Side-chain swaps in an antibody Fv against UPF0147 protein EF806_02545

The target is UPF0147 protein EF806_02545 from Euryarchaeota: MMSTKEETIRECVDIIEKIIADASVPKNIRRVVGEVRSNILDESKDIPMRATMAISLLEEISSDSNMPLPTRTKIWEVISLLETISVD

The starting Fv, numbered sequentially along each chain, with H: and L: marking its heavy and light chain residues and target residues left unprefixed, is: VH: EVQLVQSGPELKKPGASVKVSCKASGYNFTAYYMNWVRQAPGQGLEWMGWINPYDGKPTYADDFKGRFVFSLDTSVSTAYLQISSLKAEDTAVYYCERPPGGNNWGQGTLVTVSS VL: DIQVTQSPSSLSASVGDRVTITCITSTDISSYLNWYQQKPGKVPKLLISGASLLYPGVPSRFSGSGSGTDFTLTISSLQPEDVATYYCLQLYSGPLTFGQGTKVEIK

Here is the predicted structure of the unmutated complex.
């Protein structure tokens, strides 16, 4: 049985993969989001640490004024999910 | 822990002005837009607009262009809603909200405009 | 601007009933639609994001479906604590648009 935190990680990865696959998303944003995916899936760290690091990376690209609103919404959704698992 | 704490209720006369504050904590303030949402008594939610704290640029829904001004002070992680020339129809609860809207709503500020 | 038409405006149902609320948008918004619950005297809470993604901690009796222009919130078995007003919100393009709300009551 998958934990609630593991379910949340899978949901985050699903959203992230949609961003990466969307050719209308600027390449620099897709690259950073790819790094976020790798970070979230890195089992050498506990889940709260992965979430905290992923949030930090996503916040860096959130200041990009060229980000389309749909992409920005997905990034904020991922951050909101990660915030629920970033605490013990 | 993300928190949005709004200023207390206001009782104003028509023609006055009010400034509602929304103090944010527990997150990187400049990384997220701040939404403002109005709810008149017994009515639904209305999106008023947002402000981008990175560049300070507000965007207003059509019905809120004019007397409604969004601003912010990034040094204290606080967003503001100012309403000038208050009318009775401005009586409402005003919420700040960090999108995409999870549990990141302010508690709301009741503004009552009465003669 | 994207229009959002939410229906019904109110409904009354018995505990255990299946409840369905719909939002229809004037243009294709892909899956950029959220559902919120607002209990009397409380701030809104997110139930579902991205049309179908259940927010953590929300009971599994809530589900969302749809894409494009037609969206549905379903409560599979209505409980007394589900008495609230429900809103959808389109987040595809500004200005953002709430549905008019659906007040759910127990008869």
């Amino acid at each position: 049985m998958m934990s609630t935190k593991e379910e949340t990680i899978r949901e985050c990865v699903d959203i992230i993969e949609k961003i990466i696959a969307d050719a209308s998303v600027p390449k620099n944003i897709r690259r950073v989001v790819g790094e976020v995916r790798s970070n979230i899936l890195d089992e050498s760290k506990d889940i709260p640490m992965r979430a905290t690091m992923a949030i930090s990376l996503l916040e860096e690209i959130s200041s990009d004024s060229n980000m389309p609103l749909p992409t920005r919404t997905k990034i904020w959704e991922v951050i909101s999910l990660l915030e629920t698992i970033s605490v013990d | 822990e993300v928190q949005l704490v709004q200023s207390g209720p206001e009782l104003k006369k028509p023609g006055a002005s009010v400034k509602v504050s929304c103090k944010a904590s527990g997150y990187n303030f400049t990384a997220y837009y701040m939404n403002w949402v109005r709810q008149a008594p017994g009515q639904g939610l209305e999106w008023m607009g947002w402000i981008n704290p990175y560049d300070g640029k507000p965007t207003y829904a059509d019905d809120f262009k004019g007397r409604f001004v969004f601003s912010l002070d990034t040094s204290v992680s606080t967003a503001y809603l100012q309403i000038s020339s208050l009318k009775a129809e401005d009586t409402a609860v005003y919420y700040c909200e960090r999108p995409p809207g999870g549990n990141n709503w302010g508690q709301g500020t009741l503004v009552t405009v009465s003669s | 601007d994207i229009q959002v038409t939410q229906s019904p405006s109110s409904l009354s149902a018995s505990v255990g009933d299946r409840v369905t609320i719909t939002c229809i948008t004037s243009t294709d918004i892909s899956s950029y639609l959220n559902w919120y619950q607002q209990k009397p005297g409380k701030v809104p809470k997110l139930l579902i994001s991205g049309a179908s993604l259940l927010y953590p901690g929300v009971p599994s009796r809530f589900s969302g479906s749809g894409s494009g222009t037609d969206f549905t919130l379903t409560i599979s078995s209505l409980q007394p604590e589900d008495v609230a007003t429900y809103y959808c919100l389109q987040l595809y393009s500004g200005p953002l648009t709430f549905g008019q709300g659906t007040k759910v009551e127990i008869k």

All structures here are computed rather than measured, as is every verdict on whether a swap strengthens, weakens or maintains binding.

Step 1, H:Tyr32Val + H:Pro99Tyr, is predicted to destabilize the complex greatly. In CDR-H1, H:Tyr32 hydrogen-bonds to Glu59 and lies against Trp76 and Ile79, whereas valine makes no lasting contact. The new tyrosine in CDR-H3 keeps proline's contact with Trp76 and bonds to its backbone, and L:Tyr55 gains a bond to Ser80. These gains apparently fall short, though neither swap can be blamed alone. The starting design remains the parent sequence.

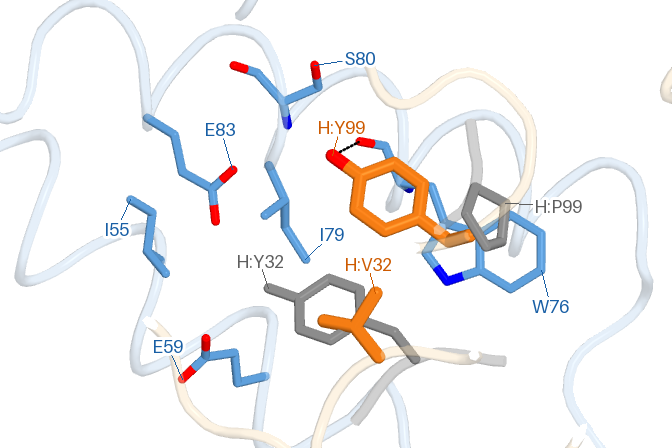
H:Tyr32Val + H:Pro99Tyr near Glu59, Trp76 and Ile79, with old side chains in gray, new ones in orange and target residues in blue. Only one of the repeated predictions is pictured each time, with dashes for its possible hydrogen bonds; a bond that most other predictions lack is treated as absent in the text.

Step 2, L:Tyr55His, is expected to reduce affinity sharply. This CDR-L2 tyrosine rests on Thr84, and with histidine the Fv cannot be placed reliably on the target. The smaller, more polar ring may cover that patch poorly.

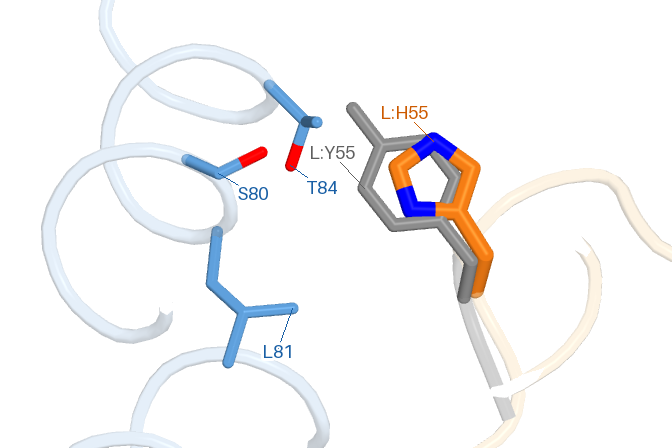
L:Tyr55His overlaid on the parent pose, beside Ser80, Leu81 and Thr84.

In step 3, H:Tyr33Phe is predicted to stabilize the complex. Removing the hydroxyl costs a hydrogen bond to Arg72, but the CDR-H1 ring stays against Arg72 and Trp76 and now also meets Ser63. H:Trp50 gains contact with Trp76 too. Packing seems to matter more here than the polar bond, and the swap enters the parent sequence.

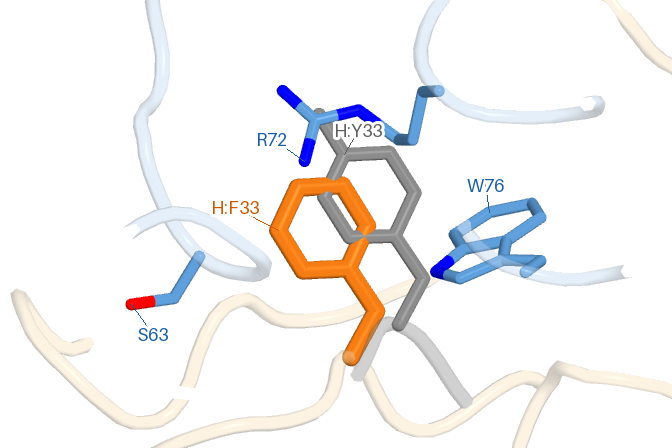
H:Tyr33Phe with Ser63, Arg72 and Trp76.

Step 4 tries H:Pro100Ala, which is expected to reduce affinity. The CDR-H3 proline touches Trp76, Ile79 and Ser80, while alanine in this variant reaches only Trp76, and H:Trp50 loses its contact with that residue. A new bond from the L:Gly50 backbone to Glu77 apparently does not make up for the thinner packing.

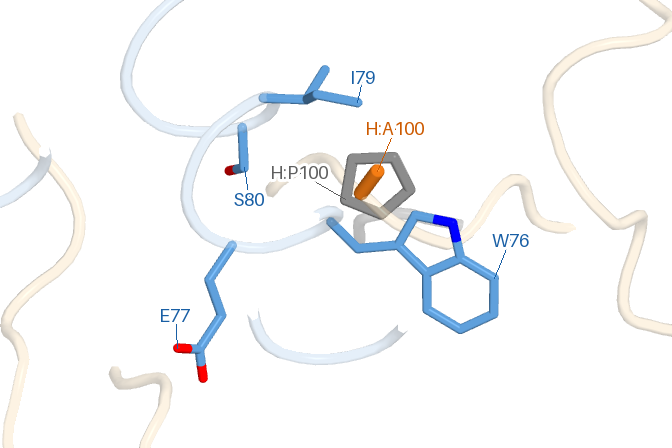
H:Pro100Ala with Trp76, Glu77, Ile79 and Ser80.

With H:Phe33Ser in step 5, the complex is predicted to be strongly destabilized. No dependable binding pose emerges. Serine is probably too small to replace a ring that spans Ser63, Arg72 and Trp76.

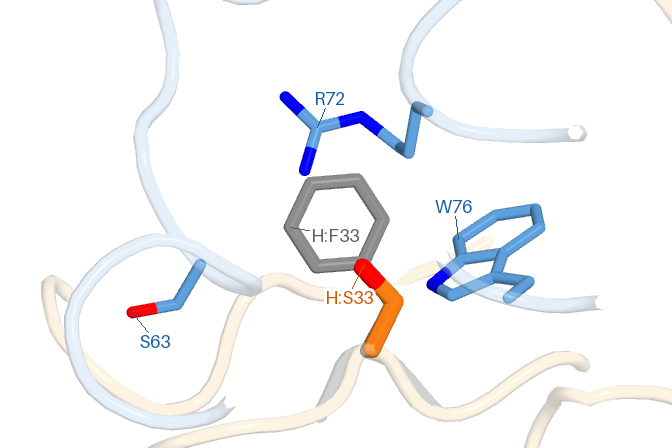
H:Phe33Ser superimposed on the parent pose, near Ser63, Arg72 and Trp76.

Step 6, L:Tyr55Val, is expected to reduce affinity. Valine does not hold the contact with Thr84. Elsewhere H:Phe33 parts from Trp76, and L:Ser49 and L:Leu53 lose interactions with Glu77, although the L:Gly50 backbone gains one. Together with the histidine result, this suggests that the position needs the reach of tyrosine.

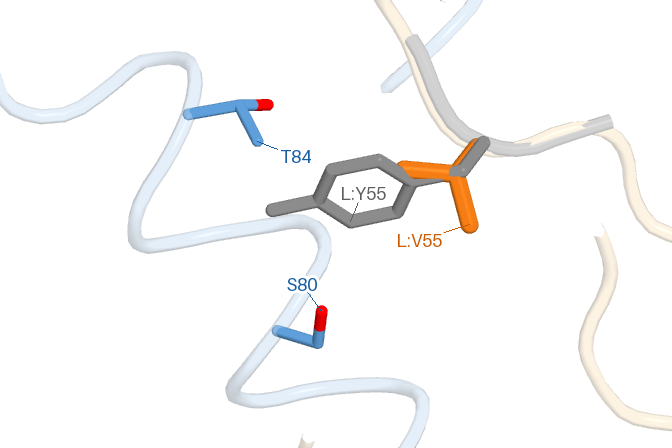
L:Tyr55Val beside Ser80 and Thr84.

Step 7 makes L:Leu91Gly and is predicted to destabilize the complex severely. The CDR-L3 leucine holds Thr73 through both packing and a backbone hydrogen bond, whereas glycine only grazes Leu69 and Thr73. The Fv shifts, and the heavy chain loses bonds to Ser62 and Ser63 as well as the contact between H:Trp50 and Trp76. The leucine may therefore help to seat both chains.

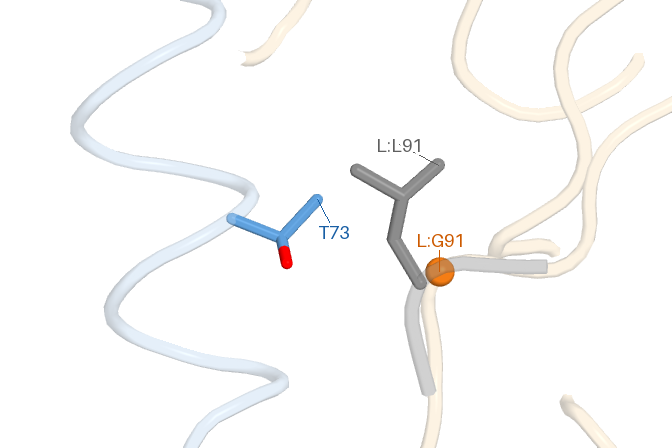
L:Leu91Gly next to Thr73.

In step 8, H:Tyr54Asp leaves predicted affinity about the same. Either side chain at this CDR-H2 position merely brushes Ser63, so there seems little to gain or lose. The parent sequence keeps tyrosine.

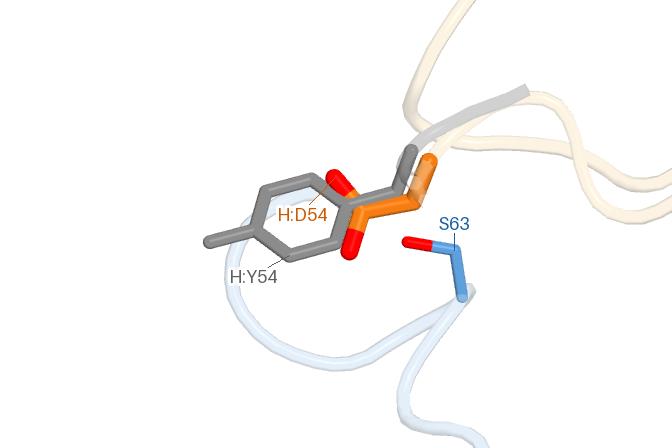
H:Tyr54Asp next to Ser63.

Step 9, H:Trp50Tyr + L:Tyr92Leu, is expected to reduce affinity substantially. The CDR-H2 tryptophan bridges Leu69 and Trp76, and tyrosine holds neither. Leucine in CDR-L3 preserves the contact with Pro70, while other contacts around Trp76 and Glu77 rearrange. Losing the broad indole ring is a plausible cause, but the swaps are not tested separately.

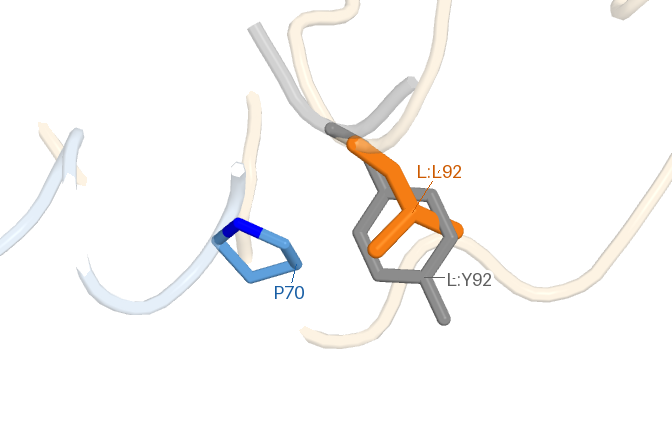
L:Tyr92Leu against Pro70.

Step 10 introduces L:Gly94Leu, which is expected to enhance affinity. Glycine in CDR-L3 hardly reaches Leu69, but leucine settles against it. The gain probably comes from burying nonpolar surface where the binder had no side chain to offer. The parent sequence now carries L:Leu94 along with H:Phe33.

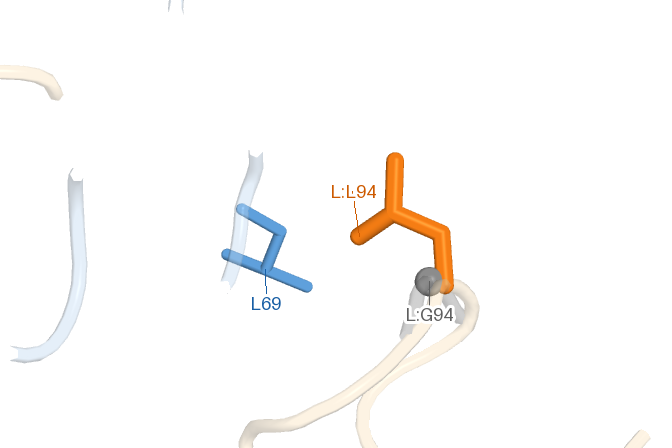
L:Gly94Leu against Leu69.

In step 11, L:Leu53His is predicted to destabilize the complex. Leucine in CDR-L2 lies among Glu11, Glu77 and Leu81, while histidine touches Ile15 and hydrogen-bonds to Glu77. The new bond, which must compete with water, seems a poor trade for the original packing.

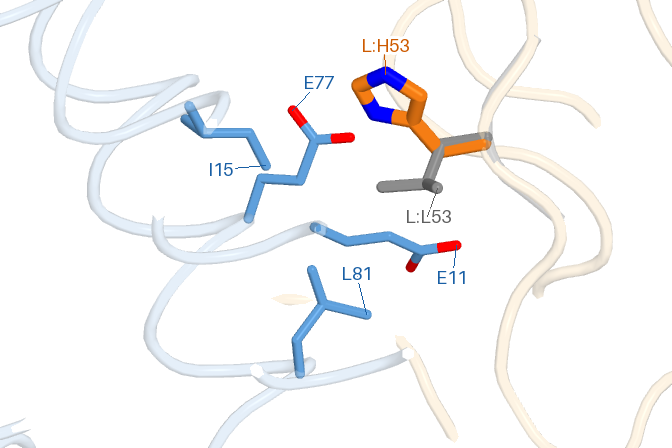
L:Leu53His among Glu11, Ile15, Glu77 and Leu81.

Reduced affinity is expected from step 12, L:Pro56Ser. Proline covers Leu81 and Thr84, but serine retains only Thr84, and the bond from L:Ser49 to Glu77 disappears. The proline ring may both supply nonpolar surface and steady this end of CDR-L2.

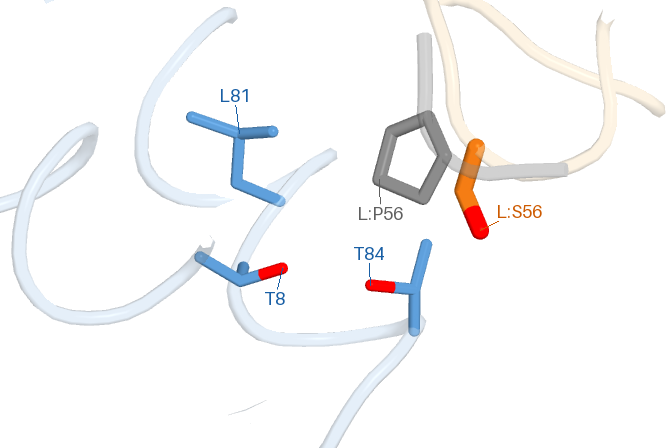
L:Pro56Ser with Thr8, Leu81 and Thr84.

Step 13, L:Ser49His, is predicted to leave the stability of the complex essentially unchanged. This framework position gives up its hydrogen bond to Glu77 but still touches it, and it now reaches Leu81. Meanwhile L:Leu53 loses Glu11 and Leu81. The changes appear to cancel, and serine stays in the parent sequence.

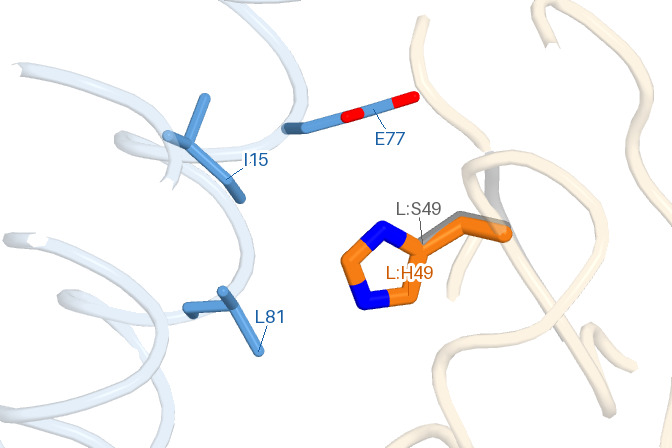
L:Ser49His with Ile15, Glu77 and Leu81.

For step 14, H:Pro100Asp, the prediction is a large loss of affinity. Proline sits against Trp76 and Ile79, and the variant has no trustworthy pose. A carboxylate is probably costly to bury on this nonpolar patch, especially with Glu77 and Glu83 nearby.

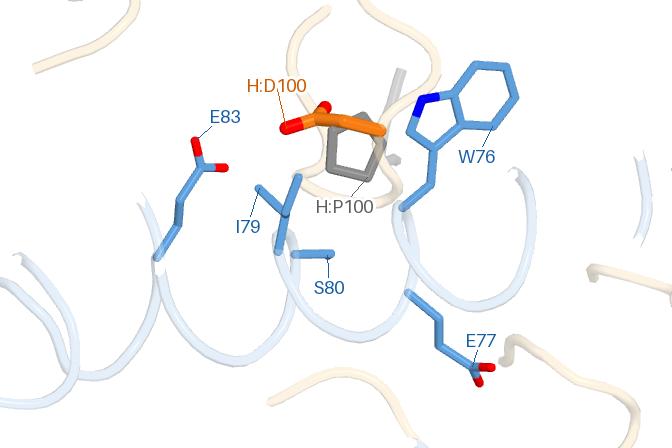
H:Pro100Asp laid onto the parent pose, near Trp76, Glu77, Ile79 and Glu83.

Step 15 combines H:Trp50Val + L:Leu53Tyr and is predicted to destabilize the complex markedly. Valine loses tryptophan's hold on Leu69 and Trp76. The new tyrosine keeps Glu11, exchanges Glu77 and Leu81 for Ile15, and hydrogen-bonds to Asp14 and Lys18, while L:Tyr32 gains a bond to Lys74. As in step 9, a large loss accompanies the removal of H:Trp50, but the second swap again prevents a firm attribution.

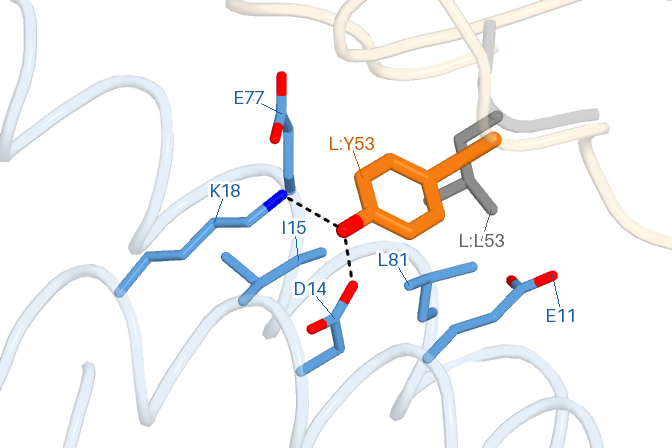
L:Leu53Tyr among Glu11, Asp14, Ile15 and Lys18.

Step 16, H:Arg98Asn + L:Pro56Leu, is expected to reduce affinity steeply. In the parent sequence, H:Arg98 forms a salt bridge with Glu83, and L:Pro56 covers Leu81 and Thr84. Neutral asparagine cannot form that bridge, and leucine lacks the rigidity of proline. Either could matter, and the modelled pose is too uncertain to tell.

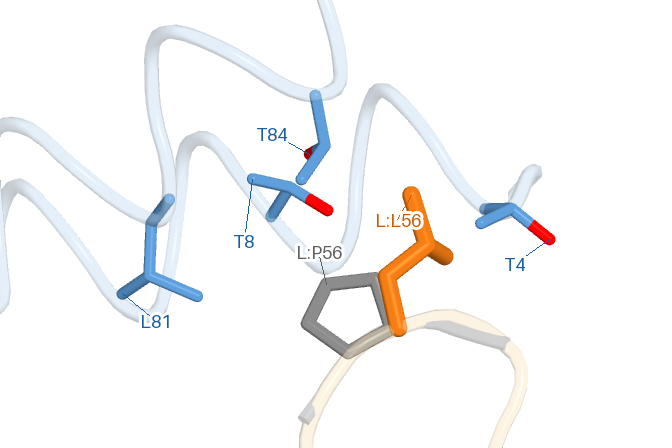
L:Pro56Leu near Thr4, Thr8, Leu81 and Thr84.

In step 17, H:Tyr32Ser is expected to keep affinity roughly level, and it is not carried forward. Serine gives up the hydrogen bond to Glu59 and the packing against Glu59 and Ile79. Bonds from H:Asn28 to Glu59 and from the H:Ala31 backbone to Ser62 also go, as does the contact of L:Leu53 with Leu81. The contacts do not explain this tolerance, but it cautions against blaming step 1 on the loss of H:Tyr32.

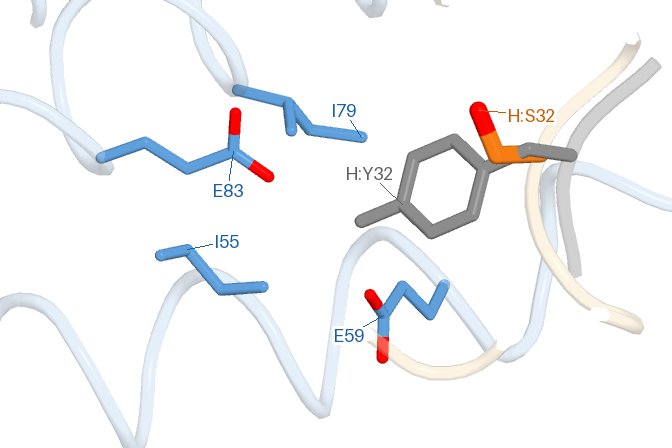
H:Tyr32Ser with Ile55, Glu59, Ile79 and Glu83.

Step 18, H:Pro100Ala + L:Ser31Asp, is predicted to stabilize the complex. Serine in CDR-L1 has no persistent partner, whereas aspartate forms salt bridges with Lys18 and Lys74. Alanine this time keeps both Trp76 and Ile79, and L:Tyr55 adds contact with Ser80. Since alanine alone is unfavorable in step 4, charge pairing is a plausible source of the gain, although the parent sequence differs and aspartate is never tested alone. Both swaps are kept.

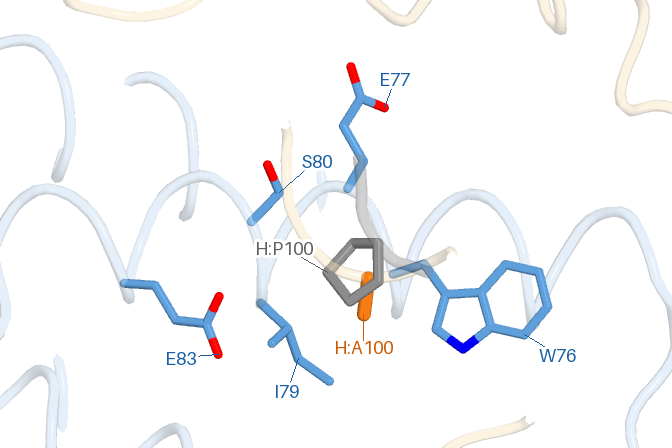
H:Pro100Ala beside Trp76, Ile79 and Ser80.

The best design overall carries H:Tyr33Phe + H:Pro100Ala + L:Ser31Asp + L:Gly94Leu. It is predicted to form a far more stable complex than the starting Fv, and its interface is modelled with confidence. Its sequence is: VH: EVQLVQSGPELKKPGASVKVSCKASGYNFTAYFMNWVRQAPGQGLEWMGWINPYDGKPTYADDFKGRFVFSLDTSVSTAYLQISSLKAEDTAVYYCERPAGGNNWGQGTLVTVSS VL: DIQVTQSPSSLSASVGDRVTITCITSTDISDYLNWYQQKPGKVPKLLISGASLLYPGVPSRFSGSGSGTDFTLTISSLQPEDVATYYCLQLYSLPLTFGQGTKVEIK

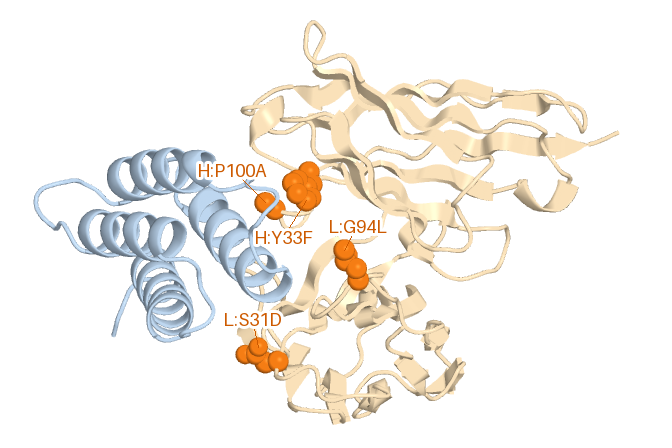
The whole final complex, with the target in pale blue, the binder in pale orange and the side chains that differ from the start as orange spheres.

Against this target, the predictions favor close nonpolar packing over Leu69, Thr73, Trp76 and Ile79. That means phenylalanine at H:33, leucine at L:91 and L:94, and probably tryptophan at H:50. H:100 suits a compact nonpolar residue, either proline or, alongside L:Asp31, alanine. Toward Leu81 and Thr84, L:Leu53, L:Tyr55 and L:Pro56 each fare better than the single replacements tried.

Charge appears useful where it meets an opposite charge, as L:Asp31 does with Lys18 and Lys74 and H:Arg98 does with Glu83, though neither is tested in isolation. H:32, H:54 and L:49 each tolerate at least one alternative. The predictions argue against shrinking the main packing side chains, placing an acid at H:100, or giving up established packing for the sake of a new hydrogen bond.